The binder covered a stretch of strands and loops, plus the end of a helix, on a Hedgehog/Intein (Hint) domain-containing protein from Paracoccaceae. That surface mixed charged side chains, exposed backbone and small hydrophobic patches.

Target: MTRSIHDSLLTRNTTCSSSIGATTLPIGTIIYTLDGALPVEYLSPGDRIVTRAGVKKLRGVLTNRSGFQLSFDRPEVFYADGAEIRAI

Starting antibody Fv: VH: EVQLQQSGAELVKPGASVKLSCKASGYTFTRYTMYWVKQRPGQGPEWIGEIYVLNLKIKFNEKFKSKATLTVDKSSSTAYIQLSSLTSEDSAVYYCSSTRWDIEKRTLYEYWGQGTTLTVSS VL: DVVMTQTPKFLLVSAGDRVTITCKASQSVDDDLAWYQQKPGQSPKLLIYYASNRHTGVPDRFTGSGYGTDFTFTISAVQAEDLAVYFCQQLDSVPYTFGGGTKLEIK

A model of the two together, with the target as the first chain:
């Protein structure tokens, strides 16, 4: 993934304390999981995702024209293209 | 109105194969996980496996991996289970179920088909 | 495989009685535990997910609790329409195993 795409993702996700809270991840974004580093479009509910608080189960995936949003039982910080991303 | 309409009852001979269908309507098929359950009379259900329709990712109960094949046809919103090398142990009611986590509402949606009775008879 | 031990297997009660059903998992399943109702001749219906959350449209008399290995399902005041078999299912570890079921009958 090029640095410009990565930076756009980080800018979209970083420091925003919005009640919206949802980070949209483009297709091809690499997520750290217990099964390895996988593109976000390969994930499904029940997959075990590496988060700052340990391994957590993915509860939902929402898709739209801009990409993917991941949801957990609680707000988690996971890793997307090597950057920490907050999920709600 | 959400519906999961399963195919009709099947009477088949041992050693044959059968393909059971589950047609979904009233919801966005690709957002749901479709899973299959086997239930013999007087027994608890057994989870066979599931397919996440968006990306076709499959999870299986190892017990059924050589018995069952799970597929979907996105264009017709239909899920299939093919059962091979049938024996009397495969006689059961087979259910499809569809489930999705709603991120915004933080709630689970789950729907069930009416079941298909499979009888394997010599 | 995670073994789900469900008790009791059978209950005969009167309308208005409180019913308690338990499921014990052979290893922790966190809160990934569902409860189902299956009325005679029907498919299962989800009542409780994530151990304690009522599915949409499920009456308040149905409750669930627990975490880890020990789970409880309660009907606070049984009604005649609650005649069914009830199952738990763990959704933590593949294969997603069910309990053996509890048949509830009303006098």
């Amino acid at each position: 993934m090029t640095r410009s795409i990565h930076d756009s993702l980080l800018t979209r996700n970083t420091t925003c304390s919005s009640s919206i809270g949802a980070t949209t991840l483009p297709i091809g974004t690499i997520i750290y999981t217990l099964d390895g580093a996988l593109p976000v479009e390969y994930l499904s509910p029940g997959d075990r995702i590496v988060t700052r608080a340990g391994v957590k189960k993915l509860r939902g995936v929402l898709t739209n024209r801009s990409g993917f949003q991941l949801s957990f039982d609680r707000p988690e910080v996971f890793y997307a293209d090597g950057a920490e991303i907050r999920a709600i | 109105e959400v519906q999961l309409q399963q195919s009709g009852a099947e009477l088949v001979k041992p050693g044959a194969s059968v393909k059971l269908s589950c047609k979904a309507s009233g919801y966005t098929f690709t957002r749901y996980t479709m899973y299959w359950v086997k239930q013999r009379p007087g027994q608890g259900p057994e989870w066979i496996g599931e397919i996440y329709v968006l990306n076709l990712k499959i999870k299986f109960n190892e017990k059924f991996k050589s018995k069952a094949t799970l597929t979907v046809d996105k264009s017709s919103s239909t899920a299939y289970i093919q059962l091979s090398s049938l024996t009397s142990e495969d006689s059961a009611v087979y259910y499809c179920s569809s489930t999705r986590w709603d991120i915004e509402k933080r709630t689970l949606y789950e729907y069930w088909g009416q079941g298909t009775t499979l009888t394997v008879s010599s | 495989d995670v073994v789900m031990t469900q008790t009791p297997k059978f209950l005969l009660v009167s309308a208005g009685d409180r019913v308690t059903i338990t499921c014990k998992a052979s290893q922790s399943v966190d809160d990934d535990l569902a409860w189902y109702q299956q009325k005679p001749g029907q498919s299962p219906k989800l009542l409780i997910y994530y151990a304690s959350n009522r599915h949409t449209g499920v009456p308040d008399r149905f409750t669930g609790s627990g975490y880890g290995t020990d789970f409880t399902f309660t009907i606070s005041a049984v009604q005649a329409e609650d005649l069914a078999v009830y199952f738990c299912q763990q959704l933590d570890s593949v294969p997603y195993t069910f309990g053996g079921g509890t048949k509830l009958e009303i006098k």

All structures and changes in binding here were computed, not measured. H: and L: mark the binder's heavy and light chains, each numbered sequentially, and unprefixed residues belong to the target.

## Mutant 1

Changing H:isoleucine 103 to tryptophan, L:leucine 91 to tryptophan and L:aspartate 92 to tyrosine made the binder less sticky in the prediction. H:Ile103 had rested against Val61, Leu62 and Ser71, L:Leu91 had grazed Lys57, and L:Asp92 had formed salt bridges with Arg48 and Lys57. The mutant could not be placed reliably, so added bulk and lost charge were only suspects.

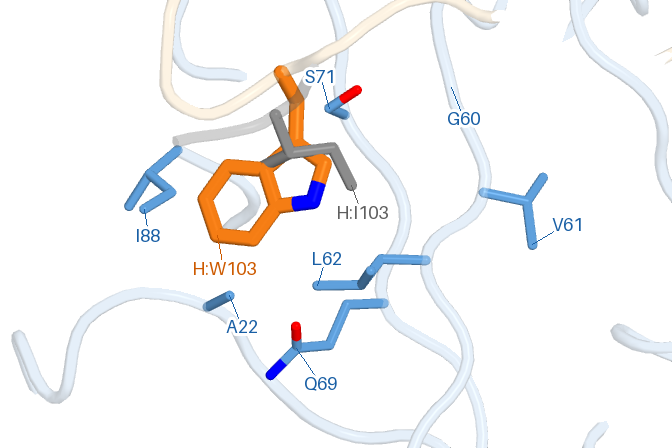
H:isoleucine 103 to tryptophan near Val61, Leu62 and Ser71, with the old side chain gray, the new orange and the target blue. Throughout, dashed lines are the polar contacts of just the one model drawn; the description keeps to bonds found in a majority of the models.

## Mutant 2

With H:asparagine 55 to leucine and L:leucine 91 to tryptophan, binding was expected to weaken. H:Asn55, in CDR-H2, had hydrogen-bonded to the backbone of Glu41, Tyr42 and Leu43, which leucine's side chain cannot do. No dependable structure emerged, and the tryptophan may have shared the blame.

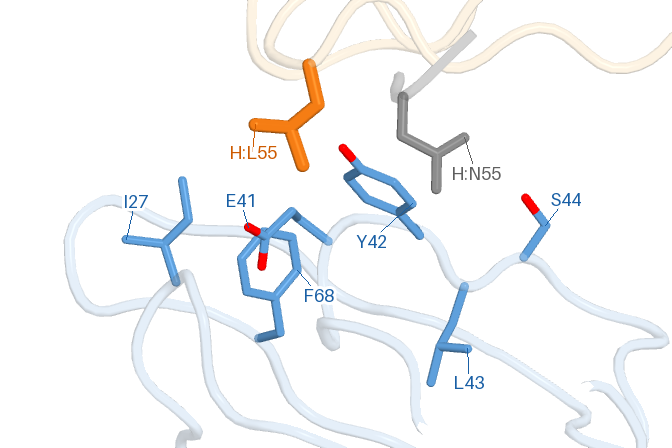
H:asparagine 55 to leucine beside Glu41, Tyr42 and Leu43.

## Mutant 3

Against the starting design, H:threonine 28 to serine with H:arginine 31 to glutamate won on predicted binding, and both were kept. H:Arg31 had brushed Leu62 and Thr63, whereas neither new CDR-H1 residue made steady contact. Elsewhere, H:Leu54 settled against Thr63 and H:Arg106 lost its hydrogen bond to the Asp73 backbone, so the benefit may have been indirect.

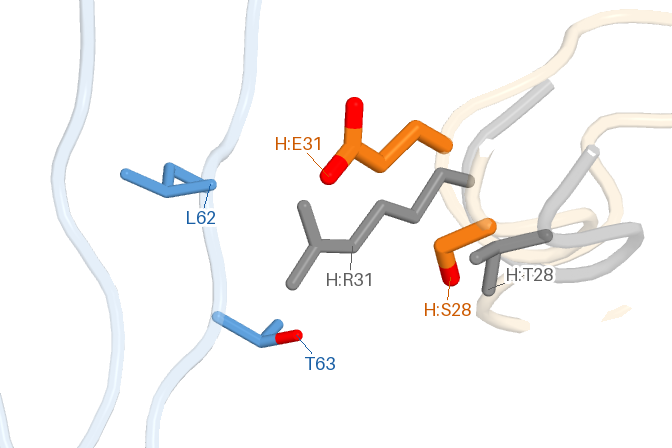
H:arginine 31 to glutamate and H:threonine 28 to serine, with Leu62 and Thr63.

## Mutant 4

When H:tyrosine 52 to glutamine and L:tyrosine 50 to histidine entered the best design so far, predicted binding declined sharply. H:Tyr52 had lain against Ser44 and Pro45, and L:Tyr50 against Arg59. Broad rings suit proline and arginine surfaces, so packing plausibly suffered, though no trustworthy pose confirmed it.

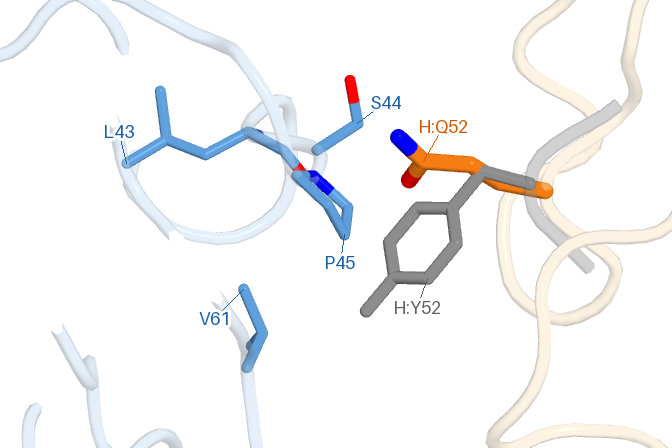
H:tyrosine 52 to glutamine near Ser44 and Pro45, overlaid on the earlier pose.

## Mutant 5

In CDR-H3, H:isoleucine 103 to valine and H:arginine 106 to tyrosine made the modelled binder stickier, and both were carried forward. The valine retained Leu62 and Ser71 and added Ile88. The tyrosine lost arginine's hydrogen bond to the Phe72 backbone, kept that to Ile88, and spread over Asp73, Arg74, Pro75 and Ile88. With H:Leu54 also reaching Val61, better packing was a reasonable explanation.

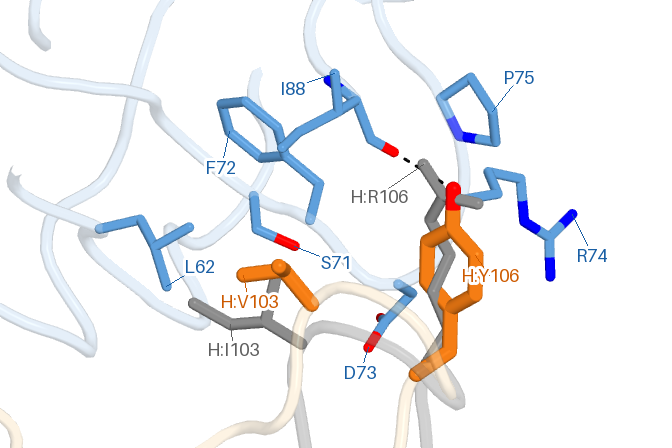
H:arginine 106 to tyrosine and H:isoleucine 103 to valine among Leu62, Pro75 and Ile88.

## Mutant 6

With H:asparagine 55 to leucine, H:valine 103 to proline and H:leucine 108 to tyrosine, binding was expected to weaken greatly. No reliable complex emerged. H:Leu108 had made no steady contact, so suspicion fell on losing H:Asn55's hydrogen bonds or on proline distorting CDR-H3 beside Leu62, Ser71 and Ile88.

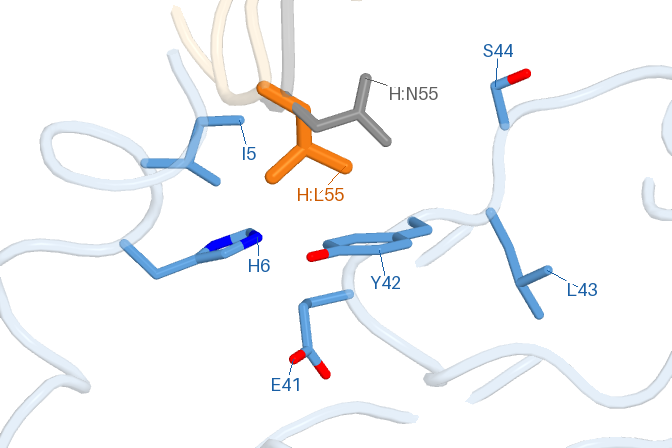
H:asparagine 55 to leucine near Glu41 and Leu43, overlaid on the earlier pose.

## Mutant 7

Against the best design so far, H:tyrosine 32 to leucine with H:lysine 105 to threonine won on computed binding, and both stayed. These CDR-H1 and CDR-H3 positions had no lasting target contact before or after, so contacts did not explain the gain.

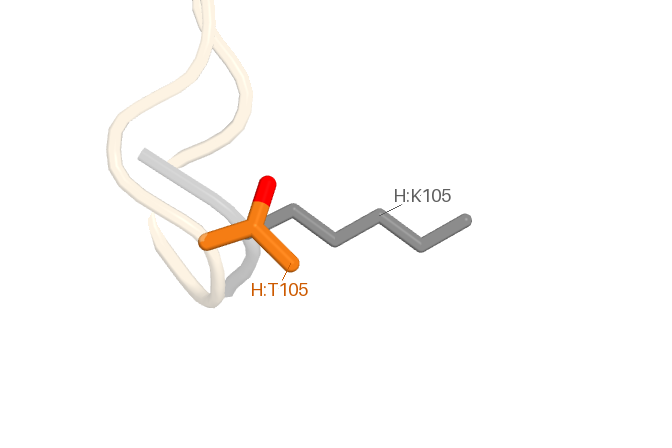
H:lysine 105 to threonine, with the old binder overlaid on the new pose and no target residue nearby.

## Mutant 8

When H:tyrosine 52 to isoleucine and L:aspartate 30 to threonine were introduced, predicted binding fell steeply. The edits removed the ring against Ser44 and Pro45 and a CDR-L1 charge paired with Lys57. Either could have mattered, and the mutant's placement was uncertain.

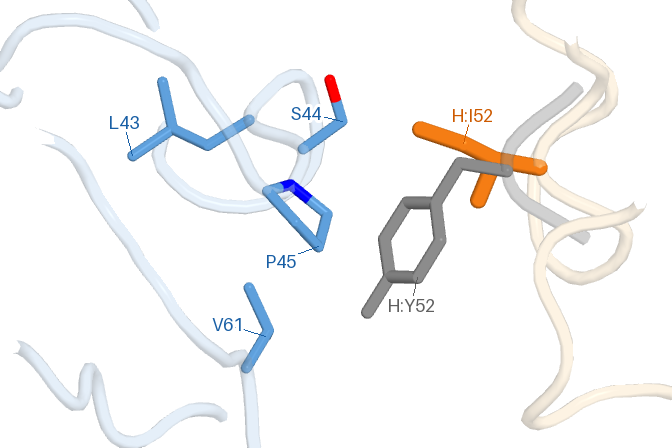
H:tyrosine 52 to isoleucine near Ser44 and Pro45, overlaid on the earlier pose.

## Mutant 9

Together, H:tyrosine 106 to arginine, L:leucine 91 to valine and L:tyrosine 96 to lysine made the binder stickier in the model, and all were kept. The restored arginine regained the Phe72 backbone, still hydrogen-bonded to Ile88, and lay along Arg74 and Pro75. Neither CDR-L3 position held the target steadily before or after. The regained bond may have helped, but arginine and tyrosine were never compared alone.

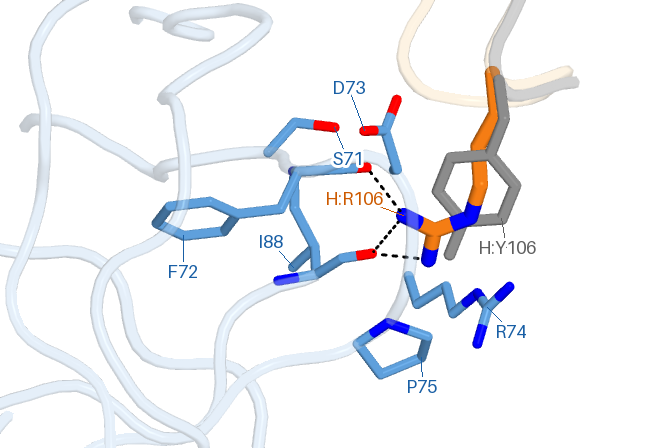
H:tyrosine 106 to arginine beside Phe72, Arg74, Pro75 and Ile88.

## Mutant 10

With H:tryptophan 101 to phenylalanine and L:aspartate 92 to tyrosine, much weaker binding was predicted. Phenylalanine still covered Arg59 and Gly60 but, lacking the indole NH, lost the hydrogen bond to Ser71. L:Tyr92 merely grazed Arg48, where aspartate had paired with Arg48 and Lys57. Packing apparently could not replace these polar contacts.

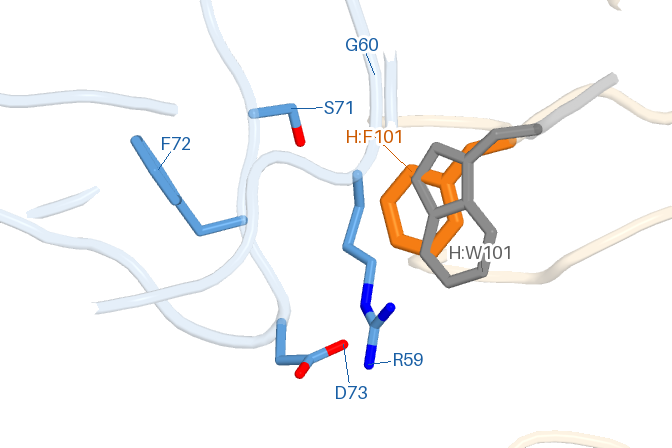
H:tryptophan 101 to phenylalanine near Arg59, Gly60 and Ser71.

## Mutant 11

Against the best design so far, H:asparagine 55 to leucine with H:lysine 59 to asparagine lost heavily on predicted binding. H:Lys59 had bonded to the Pro45 backbone and paired with Asp47. Removing its charge along with H:Asn55's amide probably loosened CDR-H2, although no credible pose was available.

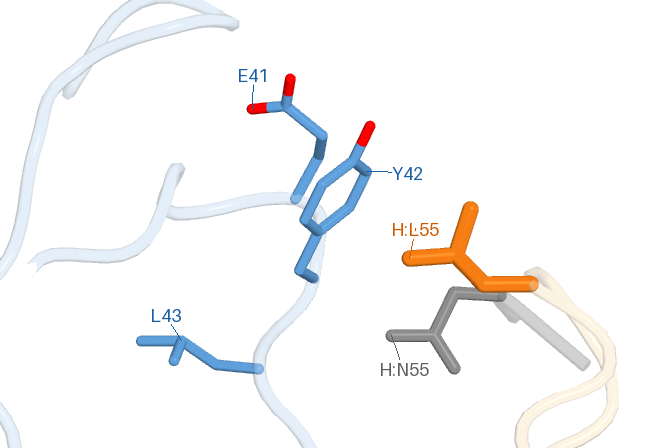
H:asparagine 55 to leucine near Glu41, Tyr42 and Leu43, overlaid on the earlier pose.

## Mutant 12

When H:asparagine 55 to arginine and L:aspartate 32 to glutamate went in, computed binding dropped sharply. Glutamate preserved the salt bridges to Lys57 and Arg59. Arginine held the backbone of Glu41 but not Leu43, and H:Lys59 lost Pro45 and Asp47. Although H:Val103 gained Leu62, the longer arginine seemed to unsettle CDR-H2.

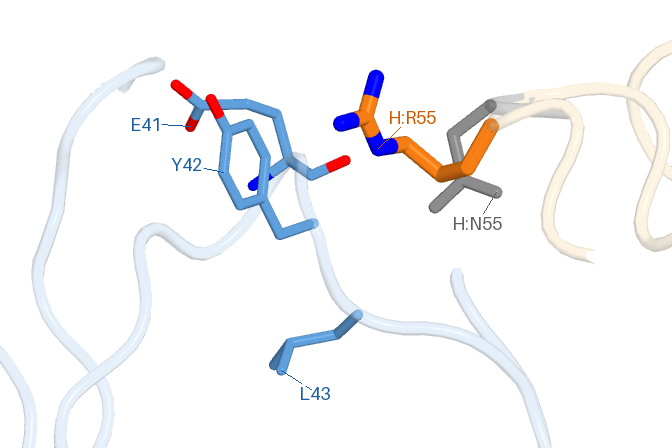
H:asparagine 55 to arginine beside Glu41, Tyr42 and Leu43.

## Mutant 13

Changing H:valine 103 to leucine and L:aspartate 32 to tyrosine left the modelled binder far less sticky. The valine had fitted against Ser71 and Ile88, while the aspartate had paired with Lys57 and Arg59. Lost charge was a plausible cause, but without a reliable structure, crowding remained possible too.

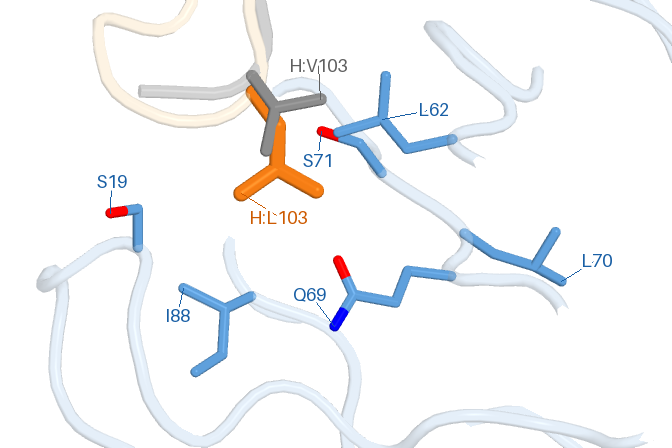
H:valine 103 to leucine near Leu62, Ser71 and Ile88.

## Mutant 14

With L:tyrosine 50 to glutamate and L:aspartate 92 to glutamate, binding was expected to weaken. In CDR-L2, L:Glu50 traded ring contact with Arg59 for salt bridges to Lys57 and Arg59, but sat near the like-charged Asp73. L:Glu92 kept only Arg48, L:Asp31 lost Arg59, and H:Lys59 lost Pro45. Despite extra heavy-chain packing, the added acid seemed mostly to displace existing pairings.

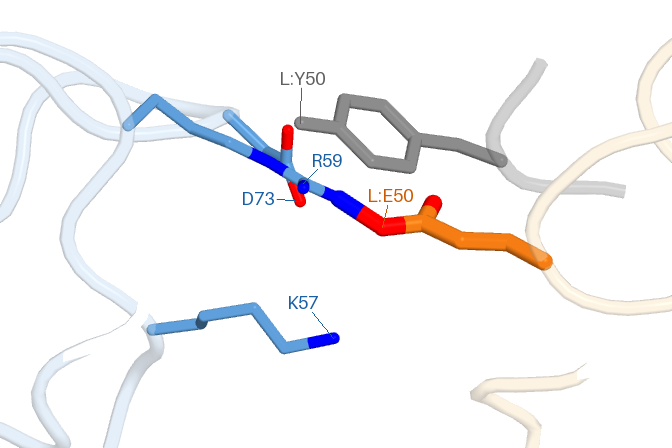
L:tyrosine 50 to glutamate near Lys57, Arg59 and Asp73.

## Mutant 15

Against the best design so far, H:asparagine 55 to leucine, H:lysine 57 to proline and L:tyrosine 50 to leucine lost badly on computed binding. H:Lys57 had bonded to Ser44 and paired with Asp47. Proline can do neither, and H:Asn55's amide and the ring against Arg59 went too. The pose was unresolved, and any of these could have contributed.

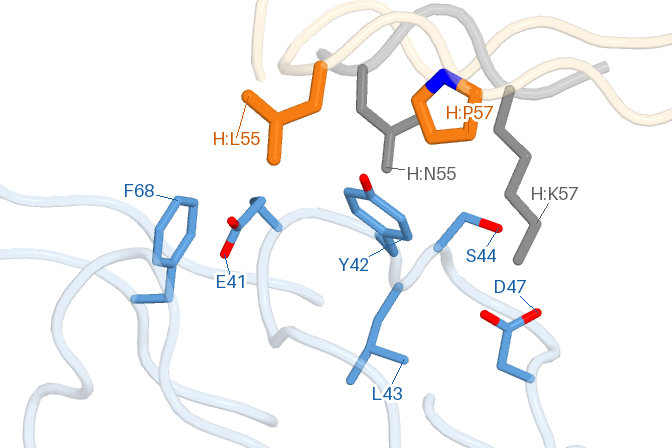
H:asparagine 55 to leucine and H:lysine 57 to proline near Glu41, Ser44 and Asp47.

## Mutant 16

When H:arginine 106 to proline and L:aspartate 32 to threonine were introduced, predicted binding declined steeply. Proline cannot donate arginine's hydrogen bonds to Phe72 and Ile88, and threonine cannot form salt bridges with Lys57 and Arg59. With no dependable pose, both explanations remained inferences.

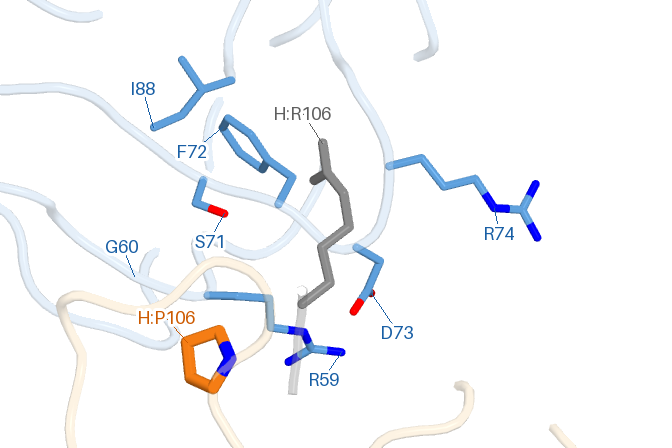
H:arginine 106 to proline near Phe72 and Ile88, overlaid on the earlier pose.

## Mutant 17

Changing H:lysine 59 to arginine and L:aspartate 32 to threonine made the binder much less sticky in the prediction. Arginine kept Pro45 and Asp47 and added a hydrogen bond to Ser44. Threonine still touched Lys57, but the salt bridges to Lys57 and Arg59 vanished, making the missing carboxylate the likelier cause.

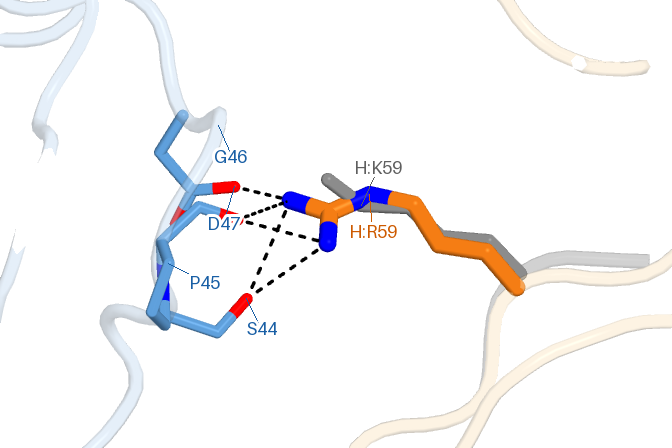
H:lysine 59 to arginine beside Ser44, Pro45 and Asp47.

## Mutant 18

With L:aspartate 32 to asparagine and L:tyrosine 50 to glycine, binding was expected to weaken greatly. Asparagine, similar in shape but neutral, stayed against Lys57 without the salt bridges. Glycine left Arg59 uncovered, and L:Asp31 lost Arg59 as well. The light chain's loosened hold on that arginine probably contributed.

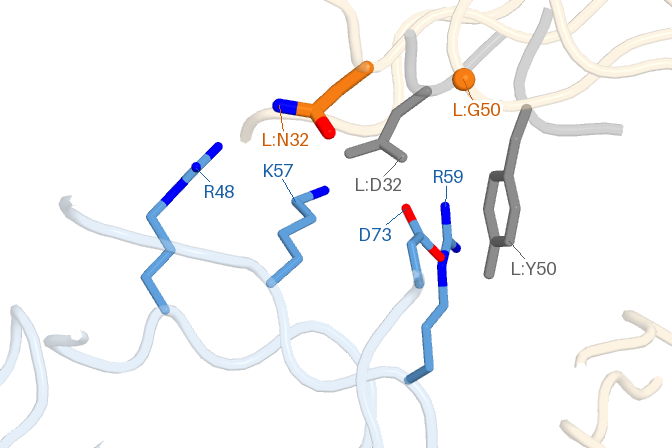
L:aspartate 32 to asparagine and L:tyrosine 50 to glycine near Lys57 and Arg59.

## The resulting design

Mutant 9 was the overall best, with a confidently modelled interface and far better predicted binding than the start. It carried H:Ser28, H:Glu31, H:Leu32, H:Val103, H:Thr105, L:Val91 and L:Lys96. Of these, only H:Val103 steadily touched the target, so contacts left much of the gain unexplained.

Final sequence: VH: EVQLQQSGAELVKPGASVKLSCKASGYSFTELTMYWVKQRPGQGPEWIGEIYVLNLKIKFNEKFKSKATLTVDKSSSTAYIQLSSLTSEDSAVYYCSSTRWDVETRTLYEYWGQGTTLTVSS VL: DVVMTQTPKFLLVSAGDRVTITCKASQSVDDDLAWYQQKPGQSPKLLIYYASNRHTGVPDRFTGSGYGTDFTFTISAVQAEDLAVYFCQQVDSVPKTFGGGTKLEIK

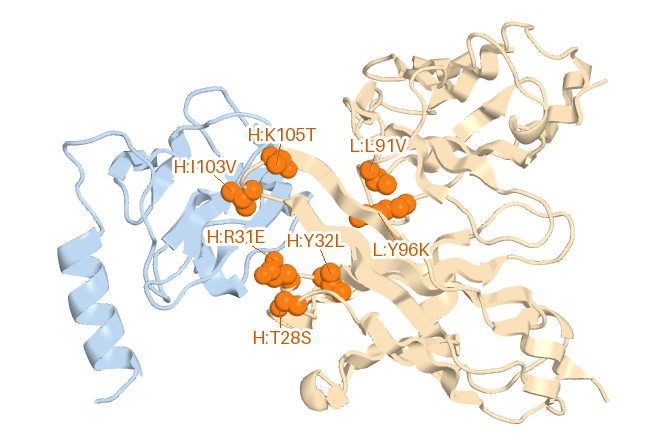
The final complex, with the target pale blue, the binder pale orange and side chains changed from the start as orange spheres.

Because edits always came in groups, preferences at single positions were inferred. The predictions favored aspartates at L:32 and L:92 facing the basic patch of Arg48, Lys57 and Arg59, supported by L:Asp30 and L:Asp31. They favored positive side chains at H:57 and H:59 beside Asp47, and a small hydrogen-bonding amide at H:55 against the target's backbone.

For packing, they favored tyrosines at H:52 and L:50, tryptophan at H:101 and a compact hydrophobic residue at H:103. Both arginine and tyrosine at H:106 reached the Ile88 backbone and appeared in improved designs. The predictions ran against combinations that neutralized the light-chain acids, replaced those aromatic rings or H:Asn55, enlarged H:103, or put proline in the contacting loops.